# Fitting an antibody Fv to a charged and hydrophobic site on CTP synthetase

A protein surface that mixes hydrophobic and charged side chains poses a chemical problem. Covering the hydrophobic groups is favorable, but it also strips water from the neighboring charges, which then need new partners. The site considered here, on CTP synthetase from Halobacteria, is such a surface: leucine, isoleucine and valine lie among acidic and basic residues.

Target sequence: MSEESQPTRAIVAGPDADGLGEALENEGVDVTRLDGVISRPQLEEAGIVDADLYVLTDVGQATTIPIVCDLTDEIRTVVYTEDSIPEFVKAQLDIAVDPKLLTPAIVAEELLG

The binder is an antibody Fv, made of heavy-chain (HC) and light-chain (LC) variable domains.

Starting design: VH: QVQLQESGPGLVKPSETLSLTCTVSGFSVSDFLLHWVRQAPGKGLEWLGVIDRDLDTDYNTPFTSRLTISVDTSKNQFSLKLSSVTAADTAVYYCAREEIGALGHWGQGTLVTVSS VL: EIVLTQSPDFQSVTPKEKVTITCRASQSIYRALHWYQQKPDQSPKLLIKHASRLHSGIPSRFSGSGSGTDFTLTINSLEAEDAATYYCQQSNGYPWTFGQGTKLEIK

Co-folded model of the target and the binder:
């Protein structure tokens, strides 16, 4: 199957205070945003099963990572936060990045490369 | 085009300070985490240390008292100084740019020999 | 300090065959494990990042797998140009560490 013509799809959870979701949009990613308390039905309705990236920006919603991994094994899980990440969540993450270490523009480029 | 290139003296006397500069192009030294790695002849890779965007550093344990990594933003360069060198410090020295935990871009390496 | 132990230290292989190299970490490093290829007199070249992600420009015959403490680099259908030394590297914690290397030669 040809690989072109479909934009990368990401679900960005949390307030995106450091701007990674915006940086992904600037790179042409189709971003769906979820905020507040996030449930399994909301993830399904947002299209998590068809998404390429799940980006968590609020560690208060860290329990969504196991939910996402239960719903699909074809997604990359990314946490973009200064806050401490629970150990059980780390085992299910592909990438954890502190905004102090890398700017959102650079992280977006690296995720898409 | 991202490029890194090491420069400095290829020969350093024991007890003196080894000083190297990495000149970069295609990116700003202020935007990335930057590393030094070395490789003694016929040996494996040894991580030396890193400097982050806030100019904070982390050094490998054997080097904490001898190693300084610094940045010169105006020249788009970062540097390594290793004091009190011995023959054990003879190696090819590499500078590298981090890409989320991985070193995706490396300089060509420069051999530094420590000898009387 | 997180120790990475590679196996084997050396392997002589026939072209077109599958090659498997392992890296074992002394404690969990999750998926913060990266693989490099180094040819004589050259800089290391990043192959695989984050255990299984193929770096841009690397041939698809290279693949990586694993998480936690046990990791594998696989070369499907080895080519002559793949003769090199291979290193794993962890980024889970400072100091960063490399495995001792695995040298592949072509028969």
């Amino acid at each position: 199957m040809s690989e072109e013509s479909q934009p990368t799809r990401a679900i960005v959870a949390g307030p995106d205070a450091d701007g990674l979701g915006e940086a992904l949009e600037n790179e042409g990613v189709d971003v769906t945003r979820l905020d507040g308390v996030i449930s399994r039905p909301q993830l399904e309705e947002a299209g998590i099963v068809d998404a390429d990236l799940y980006v968590l920006t609020d560690v208060g919603q860290a329990t969504t990572i196991p939910i996402v991994c239960d719903l699909t094994d074809e997604i990359r899980t990314v946490v973009y936060t200064e806050d401490s990440i629970p150990e059980f969540v780390k085992a299910q993450l592909d990438i954890a990045v502190d905004p102090k270490l890398l700017t959102p523009a650079i992280v977006a480029e690296e995720l898409l490369g | 085009q991202v490029q890194l290139q090491e420069s400095g003296p290829g020969l350093v006397k024991p007890s003196e300070t080894l000083s190297l500069t990495c000149t970069v192009s295609g990116f700003s030294v202020s935007d990335f985490l930057l590393h030094w790695v070395r490789q003694a002849p016929g040996k494996g890779l040894e991580w030396l240390g890193v400097i982050d965007r806030d100019l904070d550093t982390d050094y490998n344990t054997p080097f904490t008292s001898r190693l300084t990594i610094s940045v010169d933003t105006s020249k788009n360069q970062f540097s390594l100084k290793l004091s009190s060198v011995t023959a054990a410090d003879t190696a090819v020295y590499y500078c590298a740019r981090e890409e989320i935990g991985a070193l995706g871009h490396w300089g060509q390496g420069t051999l530094v020999t420590v000898s009387s | 300090e997180i120790v990475l132990t590679q196996s084997p230290d050396f392997q002589s292989v026939t072209p077109k065959e599958k090659v498997t190299i392992t890296c074992r970490a002394s404690q969990s490093i999750y998926r913060a494990l990266h693989w490099y290829q180094q040819k004589p007199d050259q800089s290391p070249k990043l192959l695989i990042k984050h255990a299984s992600r193929l770096h841009s420009g690397i041939p698809s015959r290279f693949s990586g797998s694993g998480s936690g403490t046990d990791f594998t680099l696989t070369i499907n259908s080895l080519e002559a140009e793949d003769a090199a030394t291979y290193y794993c590297q962890q980024s889970n914690g400072y100091p960063w560490t490399f495995g001792q290397g695995t040298k592949l030669e072509i028969k």

Numbering runs sequentially along each chain and follows no antibody scheme. All structures and binding changes described here are computed, and none has been confirmed by measurement.

In the starting model, HC F32, L33 and I100 cover hydrophobic parts of the target, while LC Y30 and R31 meet the carboxylates of target E87 and D94. Each mutant is built from, and compared with, the best design so far, called the incumbent.

## 1. LC R53T

In silico, LC R53T should lower affinity for the target. LC R53, in CDR-L2, lies against target R76 even though both are positively charged. Threonine removes the like charge, but it cannot be placed reliably in the model. One inference is that, in this background, the long arginine contributes more through contact than it costs through repulsion. The starting design remains the incumbent.

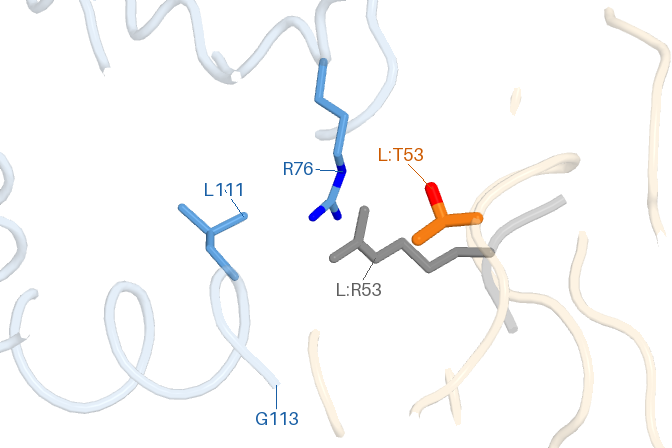
LC R53T is shown with the old side chain in gray, the new one in orange, and target R76, L111 and G113 in blue. Here and below, any dashes link polar atoms that lie close in one sampled model; only those that persist from model to model count as bonds in the text.

## 2. HC F32Y/L33F/R53E

If the binder is given HC F32Y/L33F/R53E, it will likely bind the target worse. In CDR-H1, HC F32 rests on target I106 and HC L33 on target L101, while HC R53 in CDR-H2 hydrogen-bonds to the backbone of target K100. The positions of the replacements are uncertain. Glutamate cannot donate a hydrogen bond as arginine does, which may matter, but this mutant cannot apportion the loss among its edits. It is set aside.

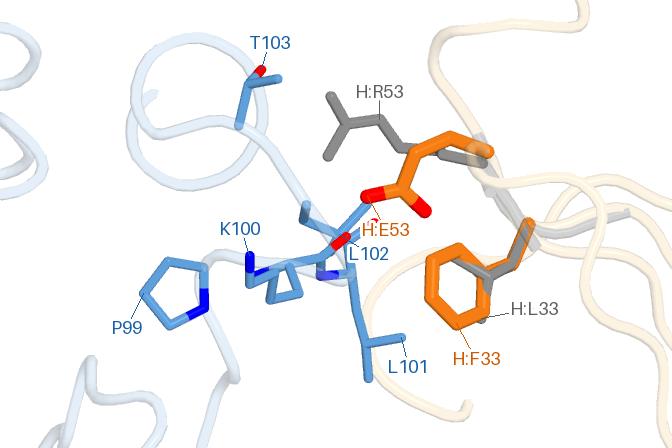
HC R53E and L33F are laid onto the earlier design's pose beside target P99 through T103.

## 3. HC S30G

The HC S30G mutant is predicted to bind about as strongly as the incumbent. Neither serine nor glycine at this CDR-H1 position keeps a lasting contact with the target, so the side chain appears to matter little. The edit is not carried forward.

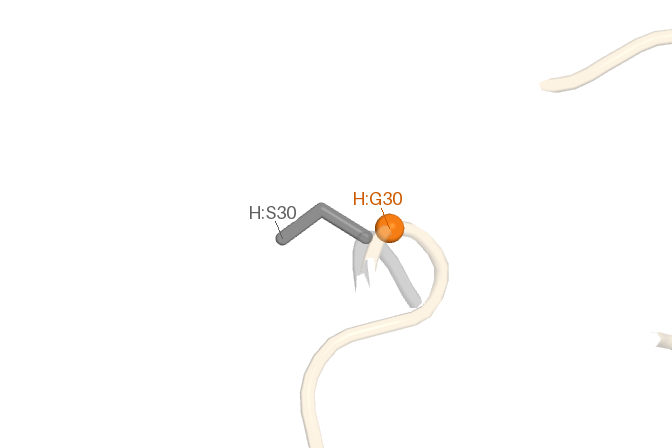
HC S30G is shown with no target residue close enough to be drawn.

## 4. LC K49F

For LC K49F, the computed call is weaker binding than the incumbent's. LC K49 is a framework residue that only grazes target E110 and G113, and the model does not settle on a position for phenylalanine. Because charges attract over a distance, a lysine near a glutamate may be useful even with so little direct contact. The lysine stays.

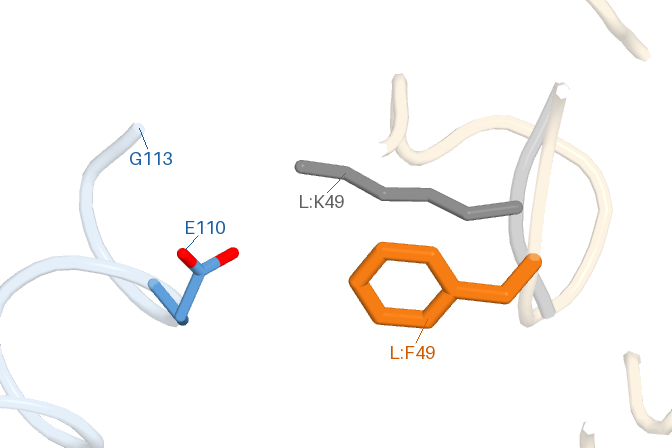
LC K49F is shown near target E110 and G113.

## 5. HC R53M/R97D with LC R31M

The complex formed with HC R53M/R97D and LC R31M is expected to be less tight than the incumbent's. HC R53 hydrogen-bonds to the backbone of target K100, HC R97 in CDR-H3 brushes target E110, and LC R31 in CDR-L1 forms a salt bridge with target D94.

None of the new side chains is located with confidence. Methionine can replace neither arginine's charge nor its hydrogen bonds, and aspartate could repel target E110. Any of these effects might contribute, and all three arginines are retained.

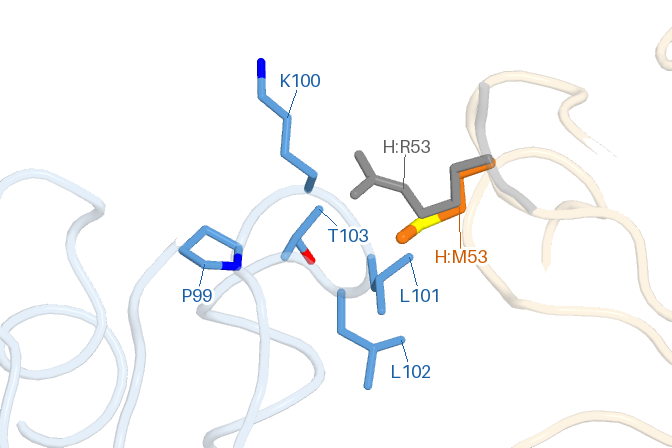
HC R53M is laid onto the earlier design's pose beside target P99 through T103.

## 6. LC H50N

By calculation, LC H50N should reduce affinity. The ring of LC H50, in CDR-L2, sits against target I95. The contacts of asparagine are unresolved, but its small polar amide plausibly makes a poorer cover for isoleucine. The incumbent is unchanged.

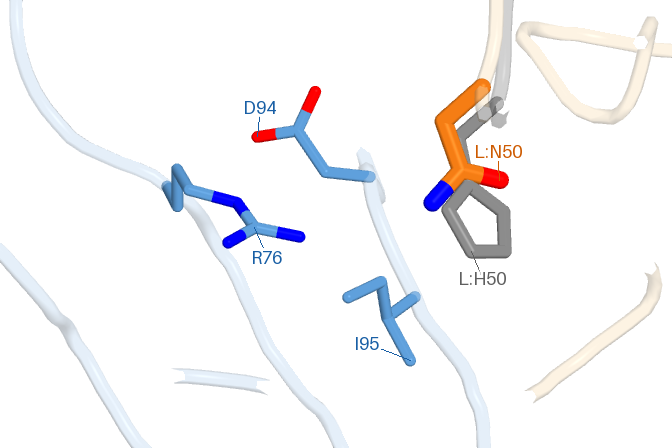
LC H50N is shown with target R76, D94 and I95.

## 7. HC R97H

Given HC R97H, the binder will likely hold the target less well. HC R97 only just reaches target E110, and histidine has no dependable placement. Histidine is shorter and mostly uncharged at neutral pH. Like the aspartate in mutant 5, it gives up a positive charge near target E110, suggesting that this charge is useful. The edit is dropped.

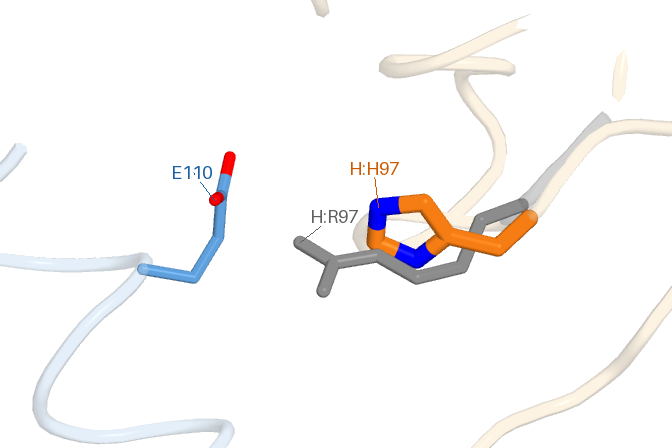
HC R97H is shown with target E110.

## 8. HC I100S

The HC I100S mutant is modelled as binding less strongly than the incumbent. HC I100, in CDR-H3, nestles against target V97, L102 and E110. Where serine would sit is unclear, but it is probably too small and polar to cover this largely hydrophobic patch. Isoleucine remains in the incumbent.

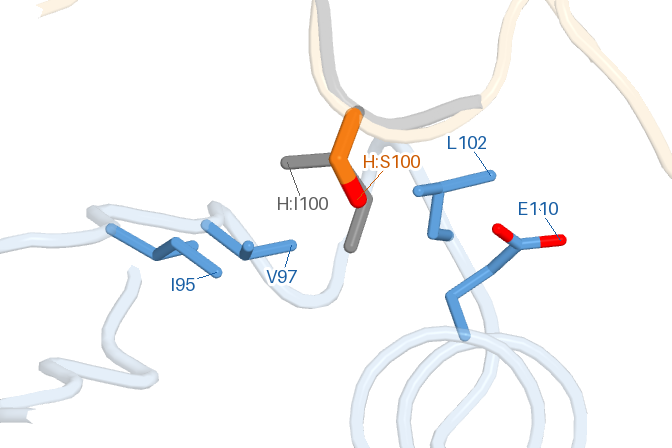
HC I100S is laid onto the earlier design's pose among target I95, V97, L102 and E110.

## 9. HC L33F

For HC L33F alone, the prediction is weakened binding. HC L33 contacts target L101, whereas the phenylalanine finds no well-defined position. Both residues are hydrophobic, so shape is the likelier explanation: a broad, rigid ring may not fit where leucine does. The edit could therefore account for some of the loss in mutant 2, and it is not kept.

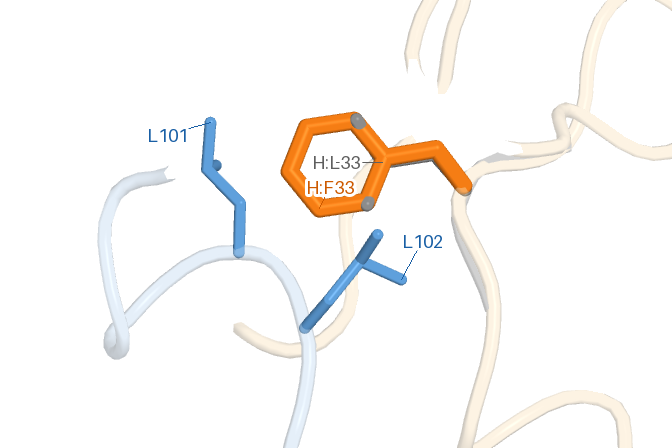
HC L33F is laid onto the earlier design's pose next to target L101 and L102.

## 10. LC Y30F

With LC Y30F, the complex is predicted to be less tight than the incumbent's. LC Y30, in CDR-L1, hydrogen-bonds to target E87 and leans on target K90 and A91. The new ring's placement is uncertain, but the edit removes only the hydroxyl, which points to the hydrogen bond as a useful interaction. Tyrosine stays.

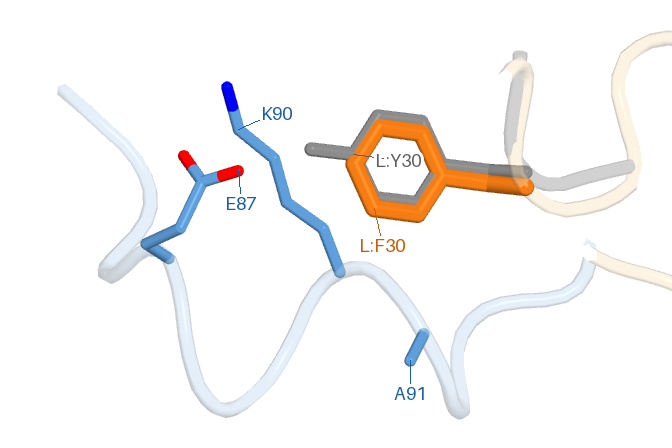
LC Y30F is shown with target E87, K90 and A91.

## 11. LC S52K

In silico, LC S52K should raise affinity greatly. LC S52, in CDR-L2, has no persistent contact with the target, while the longer lysine just reaches target D94. Elsewhere, LC R31 gains a contact with target L93.

An added positive charge near an aspartate is a plausible benefit, although these modest contacts do not fully explain so large a change. This mutant becomes the incumbent.

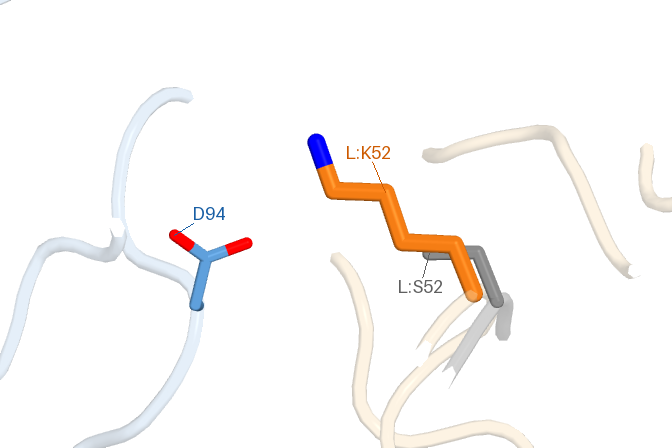
LC S52K is shown with target D94.

## 12. LC Y30K

If the new incumbent is given LC Y30K, it will likely bind far worse. Here LC Y30 hydrogen-bonds to target E87 and lies against target E87, K90 and A91. Lysine could in principle pair with the glutamate, but the model supports no definite arrangement. Losing the ring and its hydroxyl, perhaps with repulsion from target K90, may outweigh any attraction. The edit is rejected.

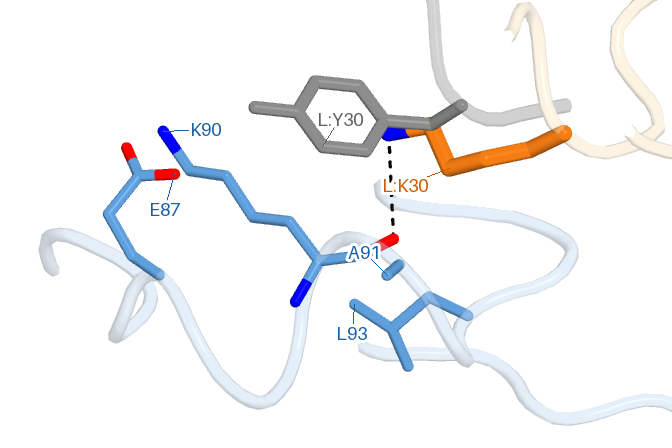
LC Y30K is shown with target E87, K90, A91 and L93.

## 13. LC K52F

The LC K52F mutant is expected to bind much less strongly than the incumbent. It gives up lysine's light contact with target D94 for a ring that cannot be positioned with confidence. Small serine and bulky phenylalanine both fall far behind lysine, suggesting that the position calls for a positive charge on a long side chain. LC K52 is retained.

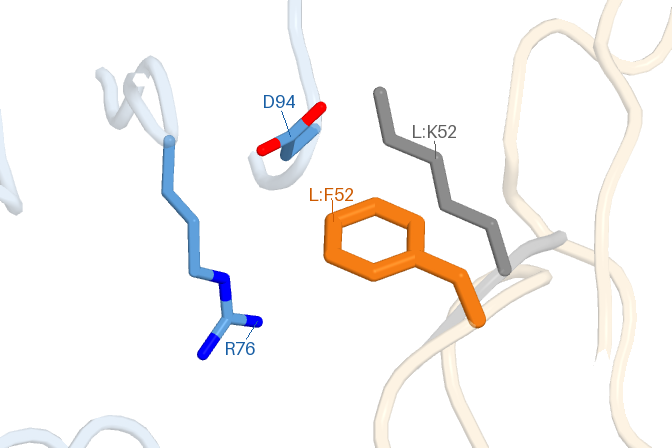
LC K52F is shown with target R76 and D94.

## 14. LC Y30D

For LC Y30D, the computed call is greatly weakened binding. Aspartate, whose position is unresolved, lacks the ring that covers target K90 and A91, and it would offer target E87 a like charge in place of a hydrogen-bond donor. Since phenylalanine, lysine and aspartate all fare worse, the site seems to favor the ring and hydroxyl together. The incumbent stands.

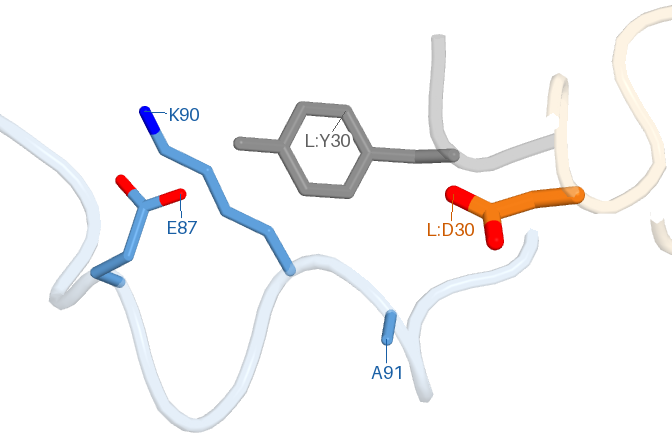
LC Y30D is shown with target E87, K90 and A91.

## 15. HC F32Y

The complex with the HC F32Y mutant is predicted to be tighter than the incumbent's. Both phenylalanine and tyrosine rest on target I106, so the contacts do not explain the gain. The hydroxyl may suit the acidic surroundings of target E109 and E110, although no hydrogen bond appears in this model.

The same edit is part of mutant 2, which shows that a losing combination can contain an edit worth testing alone. HC F32Y joins LC S52K in the incumbent.

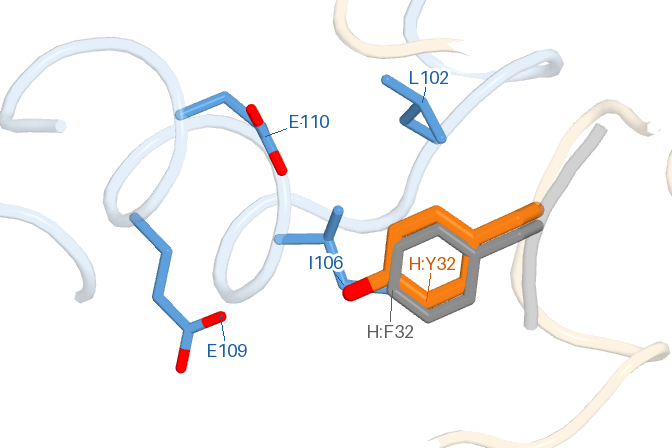
HC F32Y is shown with target L102, I106, E109 and E110.

## 16. HC E99Q/I100L with LC R53T

By calculation, HC E99Q/I100L with LC R53T should raise affinity greatly. In CDR-H3, HC E99 presses a negative charge close to target E110. Glutamine keeps the contact, removes the charge and hydrogen-bonds to that residue's backbone. HC L100 preserves isoleucine's contacts with target V97 and E110, adds target L111, and makes a backbone hydrogen bond with target E110.

In the incumbent, LC R53 lies against the like-charged target R76 but also hydrogen-bonds to the backbone of target L111, L112 and G113. Threonine trades those bonds for one to target R76, which it still touches. Elsewhere, HC Y32 gains a hydrogen bond to target E109 and contact with target E110, HC L33 reaches target L102, and LC Y30 loses contact with target A91.

Relief of like-charge repulsion is a reasonable explanation, but no single edit can take the credit. LC R53T is unfavorable alone in mutant 1, so it may help only in this background, or the HC edits may outweigh its cost. All three edits are carried forward.

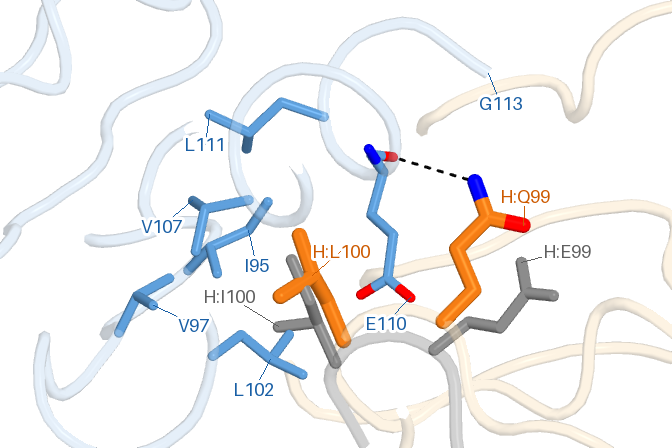
HC E99Q/I100L is shown with target residues including V97, L102, E110 and L111.

## The best design

Mutant 16 is the best overall and is predicted to bind far better than the start. It carries HC F32Y/E99Q/I100L and LC S52K/R53T.

Final design: VH: QVQLQESGPGLVKPSETLSLTCTVSGFSVSDYLLHWVRQAPGKGLEWLGVIDRDLDTDYNTPFTSRLTISVDTSKNQFSLKLSSVTAADTAVYYCAREQLGALGHWGQGTLVTVSS VL: EIVLTQSPDFQSVTPKEKVTITCRASQSIYRALHWYQQKPDQSPKLLIKHAKTLHSGIPSRFSGSGSGTDFTLTINSLEAEDAATYYCQQSNGYPWTFGQGTKLEIK

Its interface is modelled with confidence. LC K52 now forms a salt bridge with target D94, alongside LC R31, and hydrogen-bonds to the backbone of target I75. The framework also takes part, with LC K49 and S67 hydrogen-bonding to the backbone of target G113 and A91, respectively.

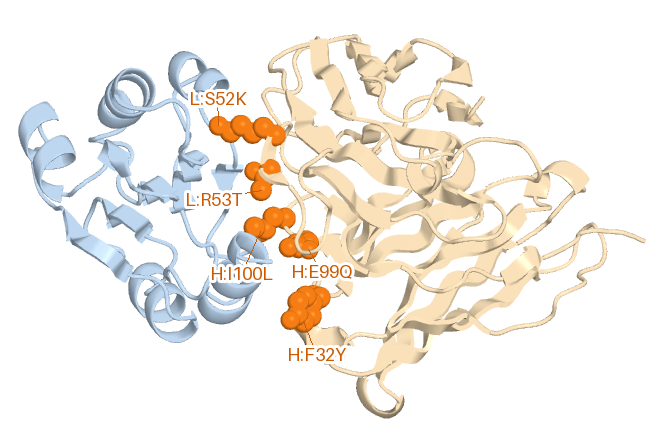
The whole final complex is shown with the target in pale blue, the binder in pale orange, and side chains that differ from the start as orange spheres.

## What this target wants from a binder

On the heavy chain, the predictions favor hydrophobic side chains of matching shape: leucine at HC 33 against target L101 and L102, a large aliphatic residue at HC 100 against target V97 and L111, and tyrosine at HC 32 over target I106 and within reach of target E109. On the light chain, they favor tyrosine at LC 30 for target E87 and K90, and histidine at LC 50 for target I95.

They also favor long, positive side chains facing carboxylates or backbone: LC R31 and K52 at target D94, LC K49 and HC R97 near target E110, and HC R53 at target K100. The support for LC R31 and HC R53 comes only from contacts and combined edits. Neutral polar residues at HC 99 and LC 53, facing target E110 and R76, are favored as part of a combination with HC L100.

The changes to avoid, according to the predictions, are a bulky ring at HC 33, a small polar residue at HC 100, loss of the ring or hydroxyl at LC 30, and removal of the positive charges around target D94 and E110.